Student: The target is a YlxR domain-containing protein from Campylobacterota: MKKNEPIRMCISCRTRKPQKSLIRLQHNNSTIVPFKGIGRSFYVCRECSLIEKKLRGLVKRFSLNDEAKEQLIQYLEGVR

The starting binder is an antibody Fv: VH: EVQLVQSGAEVKKPGASVKVSCKASGYTFTDYFTHWVRQAPGQGLEWMGRIYILEGTTNYAQKFQGRVTMTRDTSISTAYMELSRLRSDDTAVYYCARARLMYWGQGTLVTVSS VL: QSVLTQPPSVSEAPRQRVTISCSGSSSIIRKRDVHWYQQLPGKAPKLLIYYDDERPAGVSDRFSGSKSGTSASLAISGLQSEDEADYYCAASDRRLGHVVFGGGTKLTVL

This is the structural model for those sequences.
């Protein structure tokens, strides 16, 4: 692990990890999208992104409708 | 209203290749995977693979690995599936679908005969 | 041979209830999202149930899904002639992205 890499917390499991190992997201207009460079962001670890209970938690936390939930799931499955 | 409109029916000889197109409208094309599923006459559904439109990354069913190529052109919101070295048992209707297979194209019949 | 097993056909009288089973290993059924599709003759498949038991908008509440252990089920109540179709279960692997379909079940309303 490189020195000086920021450490951030996964919003779902609260584990602290290097920022580059986490999926960086932002809440915008009742959707969750990849961070666009402006505004407040949050992070999800790759392990939590695969767990249905954790994904339901995000849906409830941000009041996502069915389309926004599906967009989030597609993005989380698509990131490398 | 989400729509997926596929290219027309094709007749091919064994050994040829086919490329089916799937034009998406009514949604942000890059936000979703596009899947390809086929159905031989009188048979069940068979998943072939998917492509994450934003990144162009693919996952193929093992049966088709090495013969299938899935691509997209985001400038015209179109996904493609190409199947090479066709044989008679590749005769099927080929469908594109948006993930979770909620929205489906109308299907493209590909007939492989000598 | 499919990893997910469905009966090839089922039949039931109008206005009655039918269930269609989808059996697989516990690692597939318990650990993956199960979805159900209806395919009317000559048509593309239509999603009926996703995430085991959720109905998409526009799908009648006559359709319901459940799963337990090594089996998932689609139930259709108040059978109508329009329900005659092929029905497929599917399991999706969120980690690997692969989808597996059951062999399909032809429903006849007698």

Where do they meet?

Tutor: All structures and binding outcomes here are computed, not measured. H: and L: mark the antibody's heavy and light chains, unprefixed residues are the target's, and numbering is sequential along each chain.

The site is mostly helical, centred on the stretch from Asp66 to Val79. Its acidic Glu67, Glu70 and Glu77 pair with antibody arginines, while heavy-chain aromatic rings lie against Gln71, Gln74, Tyr75 and Gly78.

Student: Can the L:Tyr51→His candidate out-bind the starting design?

Tutor: No, it is predicted to fall far short. In CDR-L2, L:Tyr51 rests against Lys69 and Ile73 and hydrogen-bonds to Glu70. Histidine may be too short to do both jobs, though the candidate has no reliable bound structure to inspect.

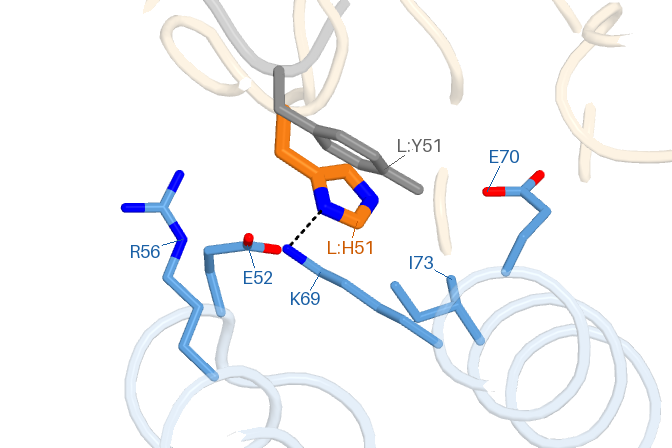
L:Tyr51→His, with the old side chain gray, the new one orange, and target residues including Lys69, Glu70 and Ile73 blue. Throughout, dashed lines are the polar contacts of just the one model drawn; the description keeps to bonds found in a majority of the models.

Student: How does H:Tyr32→Leu with H:Arg100→Asp look for binding?

Tutor: Poor; predicted binding deteriorates sharply. H:Tyr32 in CDR-H1 hydrogen-bonds to Glu67 and Gln71, and H:Arg100 in CDR-H3 forms salt bridges with Glu70 and Glu77. The candidate cannot be placed with confidence. Aspartate plausibly repels those glutamates, but either substitution could be responsible.

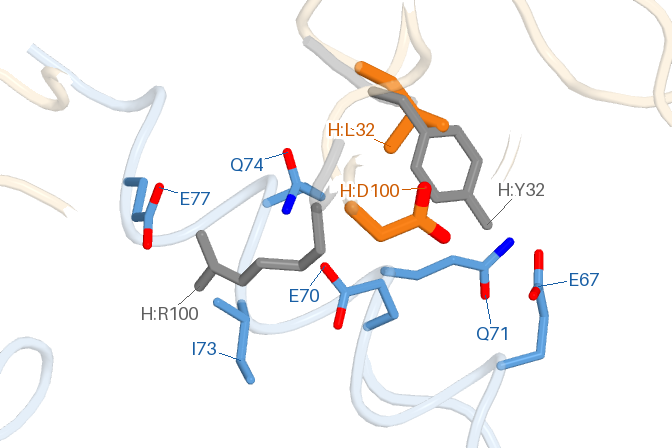
H:Tyr32→Leu and H:Arg100→Asp, overlaid on the earlier pose beside Glu67, Glu70, Gln71 and Glu77.

Student: Would H:Glu55→Arg make the binder better?

Tutor: Probably, yes: predicted binding improves. This CDR-H2 glutamate only grazes Gly78, whereas arginine lies against Val79, although H:Tyr52 loses contact with Tyr75. Longer reach may help, as may replacing a negative charge near an acidic site. This becomes the best design so far, on which the next candidate builds.

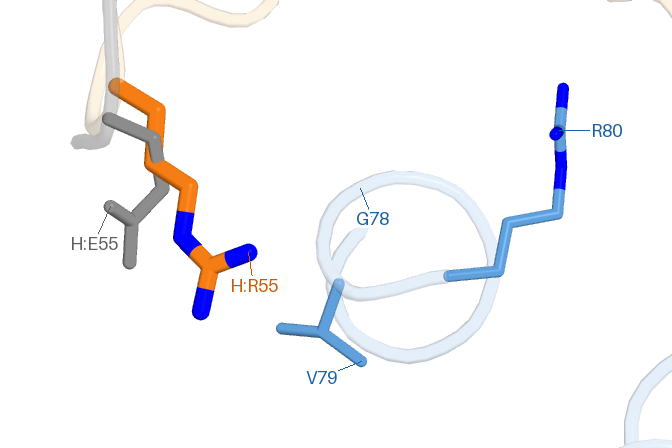
H:Glu55→Arg beside Gly78, Val79 and Arg80.

Student: Does binding get worse or better with H:Phe33→Glu?

Tutor: Much worse, by prediction. In CDR-H1, H:Phe33 covers Glu77 and Gly78 and makes a backbone hydrogen bond to Gln74. No dependable arrangement emerges with glutamate, which presumably sacrifices the ring's packing while bringing a like charge up to Glu77.

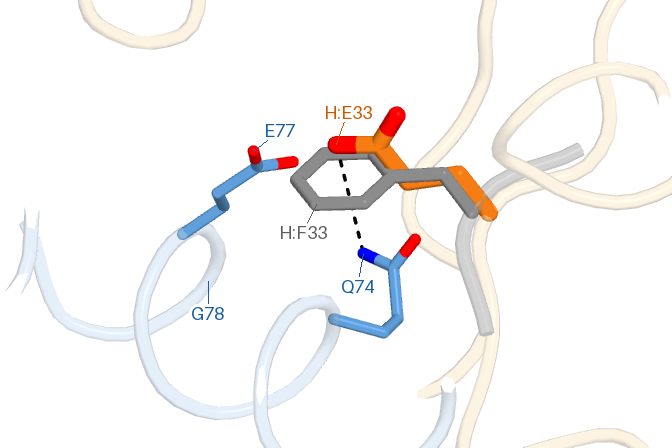
H:Phe33→Glu with Gln74, Glu77 and Gly78.

Student: Is the L:Arg94→Leu candidate a stronger binder than the best design so far?

Tutor: No, it is modelled as weaker. This CDR-L3 position keeps its backbone hydrogen bond to Arg80, but trades a salt bridge with Glu77 for packing against Glu52. A hydrophobic side chain seems a poorer partner for these acids, even though L:Asp33 gains a salt bridge with Arg56.

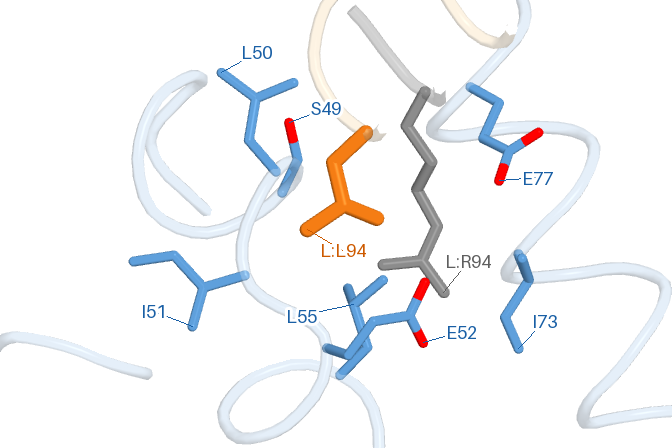
L:Arg94→Leu among Leu50, Glu52 and Glu77.

Student: Evaluate H:Arg50→Lys with H:Tyr52→Arg: better binder, worse binder, or equivalent?

Tutor: A far worse binder, as computed, with no trustworthy placement. In CDR-H2, H:Arg50 pairs with Glu77 and H:Tyr52 sits on Gly78. Lysine keeps the charge but changes reach and geometry, while arginine replaces a ring suited to the flat surface that glycine exposes. Their effects cannot be separated here.

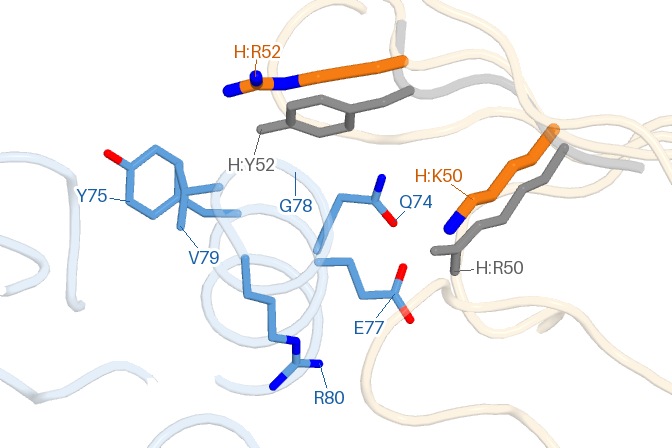
H:Arg50→Lys and H:Tyr52→Arg near Tyr75, Glu77, Gly78 and Arg80.

Student: Can H:Arg98→Asn with L:Arg94→Asp out-bind the best design so far?

Tutor: No, it is expected to fall far short. H:Arg98 in CDR-H3 forms a salt bridge with Glu67, as L:Arg94 does with Glu77. The new contacts are uncertain, but removing both positive charges and adding a negative one probably spoils the match to this acidic surface.

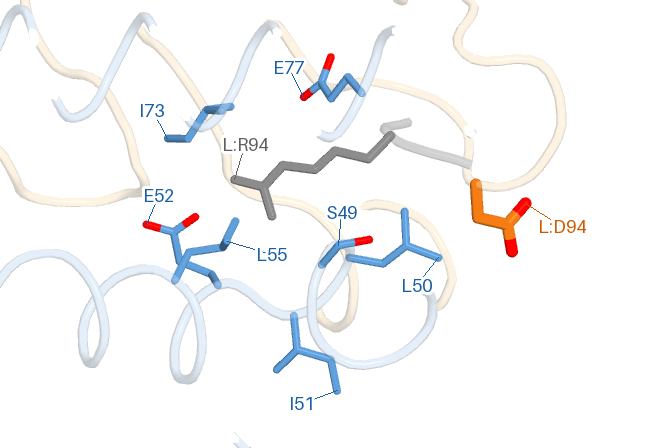
L:Arg94→Asp, overlaid on the earlier pose near Leu50, Glu52 and Glu77.

Student: How does H:Phe33→Pro look for binding?

Tutor: Poor; computed binding drops steeply, and no convincing complex forms. Proline lacks a backbone NH and may distort the loop. Like glutamate, it also removes the aromatic ring from Glu77 and Gly78, which is the simplest explanation covering both.

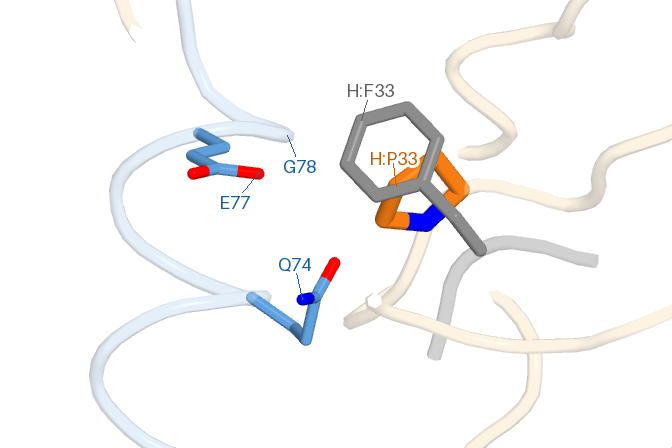
H:Phe33→Pro beside Gln74, Glu77 and Gly78.

Student: Would L:Gly97→Val make the binder better?

Tutor: Probably not; the prediction is far worse. This CDR-L3 glycine has no lasting contact with the target, and valine merely brushes Arg80. Elsewhere the light chain gains contacts with Glu52, Arg56 and Asp66, so contacts do not explain the loss. Perhaps the loop needs glycine's backbone freedom.

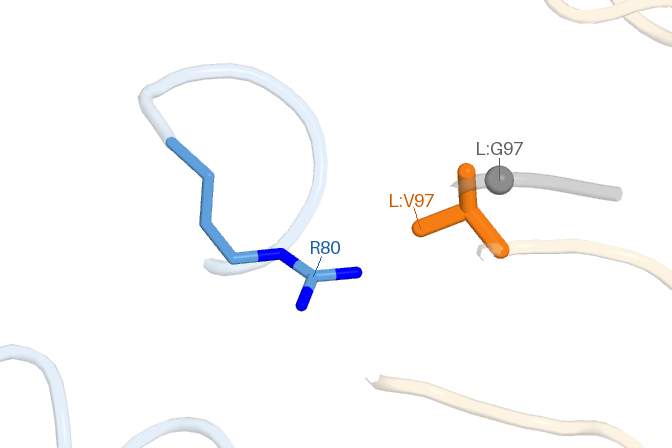
L:Gly97→Val next to Arg80.

Student: Does binding get worse or better with H:Tyr32→Phe and H:Tyr52→Phe together?

Tutor: Better, by prediction. Each ring loses its hydroxyl. H:Phe32 gives up the hydrogen bond to Glu67 but stays against Glu70, Gln71 and Gln74, while H:Phe52 extends its contact from Gly78 to Tyr75 and Val79. H:Asp31 gains packing with Gln71 and a backbone-to-backbone hydrogen bond with Tyr75. H:Arg100 also gains a backbone hydrogen bond to Glu70, and H:Phe33 loses its own to Gln74.

The less polar rings may settle more snugly, though neither can take sole credit. Both join H:Arg55 in the best design so far.

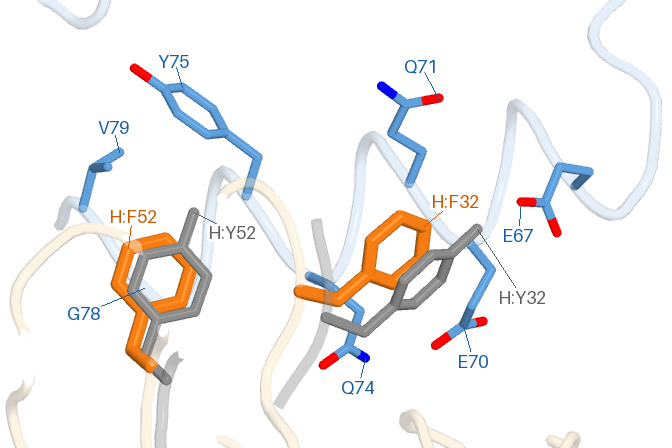
H:Tyr32→Phe and H:Tyr52→Phe along Glu70, Gln71, Gln74, Tyr75, Gly78 and Val79.

Student: Is the H:Phe32→Leu candidate a stronger binder than that design?

Tutor: No, it is modelled as much weaker. Leucine still touches Gln71 and Gln74 but no longer Glu70, and H:Asp31 loses its hold on Gln71 and Tyr75. Added contacts from H:Phe33 to Gln74 and H:Arg50 to Glu77 do not compensate. A broad ring here may help seat the whole loop.

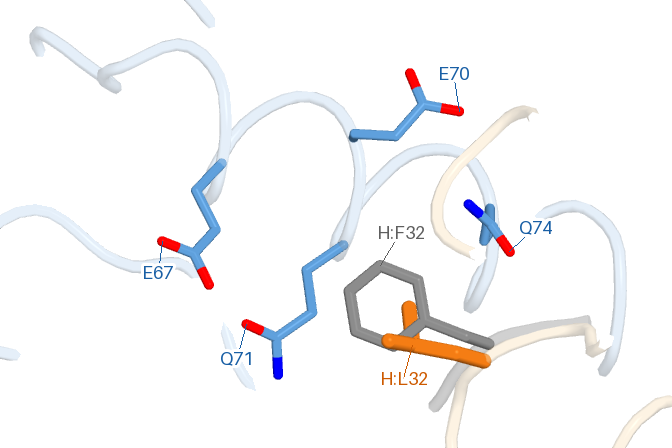
H:Phe32→Leu with Glu67, Glu70, Gln71 and Gln74.

Student: Evaluate H:Tyr103→Lys: better, worse, or equivalent?

Tutor: About equivalent, as computed. This CDR-H3 tyrosine only skims Glu67, and lysine makes no persistent contact, although H:Met102 now meets Glu70. An extra positive charge apparently offers little without a partner. The substitution is not carried forward.

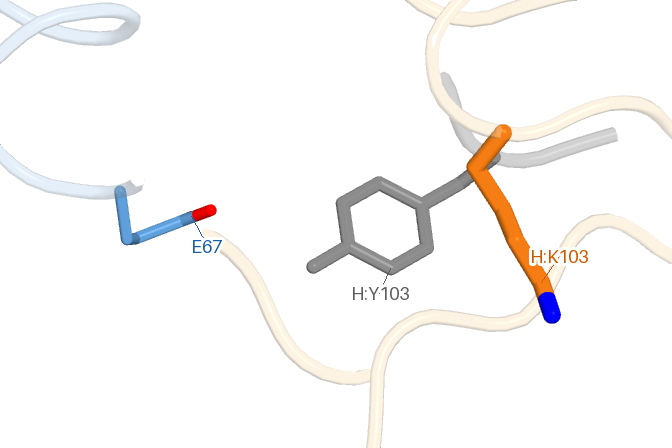
H:Tyr103→Lys near Glu67.

Student: Can H:Phe33→Leu with L:Arg94→Lys out-bind the best design so far?

Tutor: No, its predicted binding falls far short. Beforehand, H:Phe33 covers Glu77 and Gly78, while L:Arg94 leans on Glu77 and makes a backbone hydrogen bond to Arg80. Afterwards, the binding arrangement is unresolved. Both substitutions preserve general chemistry, so shape probably matters at one position or both.

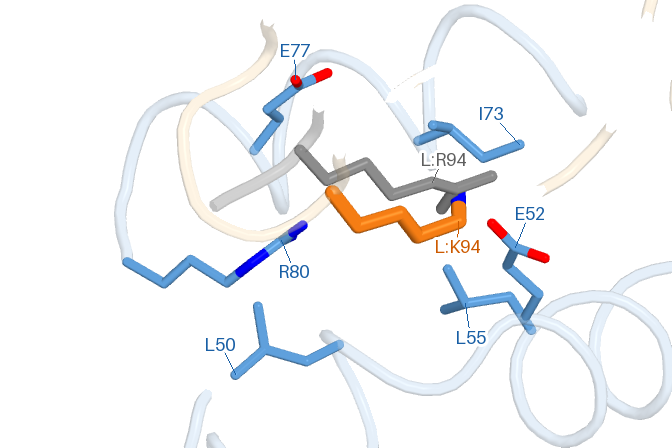
L:Arg94→Lys among Glu52, Glu77 and Arg80.

Student: How does H:Phe52→Leu look for binding?

Tutor: Poor; modelled binding deteriorates greatly. Phenylalanine spans Tyr75, Gly78 and Val79, whereas leucine meets Gln74 instead. H:Phe33 leaves Gly78, and the hydrogen bonds from H:Asp31 and H:Arg55 to the target's backbone disappear, despite new contacts elsewhere with Gln74 and Arg56. Hydrophobicity alone seems insufficient without the flat ring.

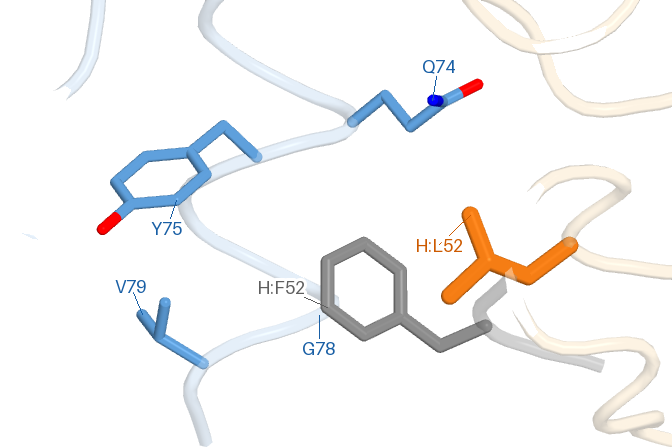
H:Phe52→Leu beside Gln74, Tyr75, Gly78 and Val79.

Student: Would H:Asp31→Met make the binder better?

Tutor: Probably, yes: computed binding improves, and the substitution stays. In CDR-H1, methionine gives up aspartate's hydrogen bond to Gln71 but keeps the packing there and the backbone bond with Tyr75. It also nestles against the Tyr75 residue and reaches Val33 and Pro34 on a target strand. Covering this hydrophobic patch plausibly outweighs the lost polar contacts, which include H:Arg100's backbone hydrogen bond to Glu70.

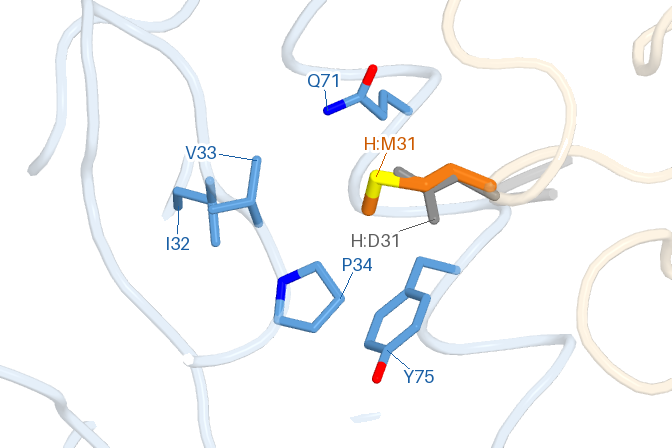
H:Asp31→Met with Val33, Pro34, Gln71 and Tyr75.

Student: Which design is best overall?

Tutor: The one combining H:Asp31→Met, H:Tyr32→Phe, H:Tyr52→Phe and H:Glu55→Arg. It has a confidently modelled interface and is predicted to bind far better than the start.

Its sequence is: VH: EVQLVQSGAEVKKPGASVKVSCKASGYTFTMFFTHWVRQAPGQGLEWMGRIFILRGTTNYAQKFQGRVTMTRDTSISTAYMELSRLRSDDTAVYYCARARLMYWGQGTLVTVSS VL: QSVLTQPPSVSEAPRQRVTISCSGSSSIIRKRDVHWYQQLPGKAPKLLIYYDDERPAGVSDRFSGSKSGTSASLAISGLQSEDEADYYCAASDRRLGHVVFGGGTKLTVL

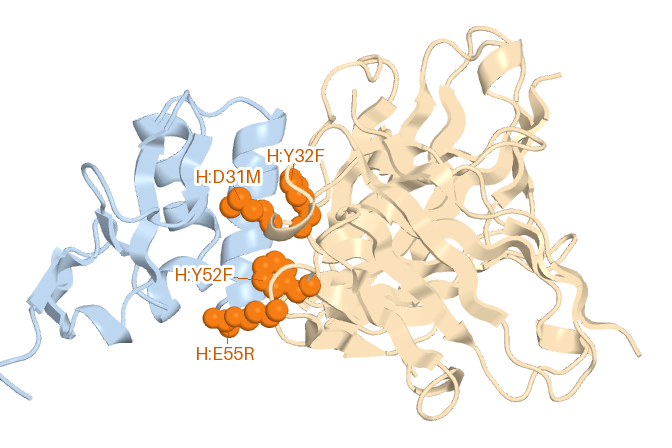
The whole final complex, with the target pale blue, the binder pale orange, and side chains that differ from the start as orange spheres.

Student: What does this target want from a binder?

Tutor: The predictions favor phenylalanine rings at H:32, H:33 and H:52, lying along the helical surface from Glu70 to Val79. At the edges they favor long side chains: hydrophobic H:Met31 reaching Val33, Pro34 and Tyr75, and H:Arg55 both touching Val79 and hydrogen-bonding to its backbone. They also favor keeping the arginines that face acids, H:Arg50 at Glu77, H:Arg98 at Glu67 and H:Arg100 at Glu70, although these are only varied alongside other substitutions. On the light chain, they support retaining L:Tyr51, L:Arg94 and L:Gly97.

They argue against placing acids opposite the target's glutamates, trading the central rings for leucine or proline, and assuming that a side chain of similar chemistry will fit the same space.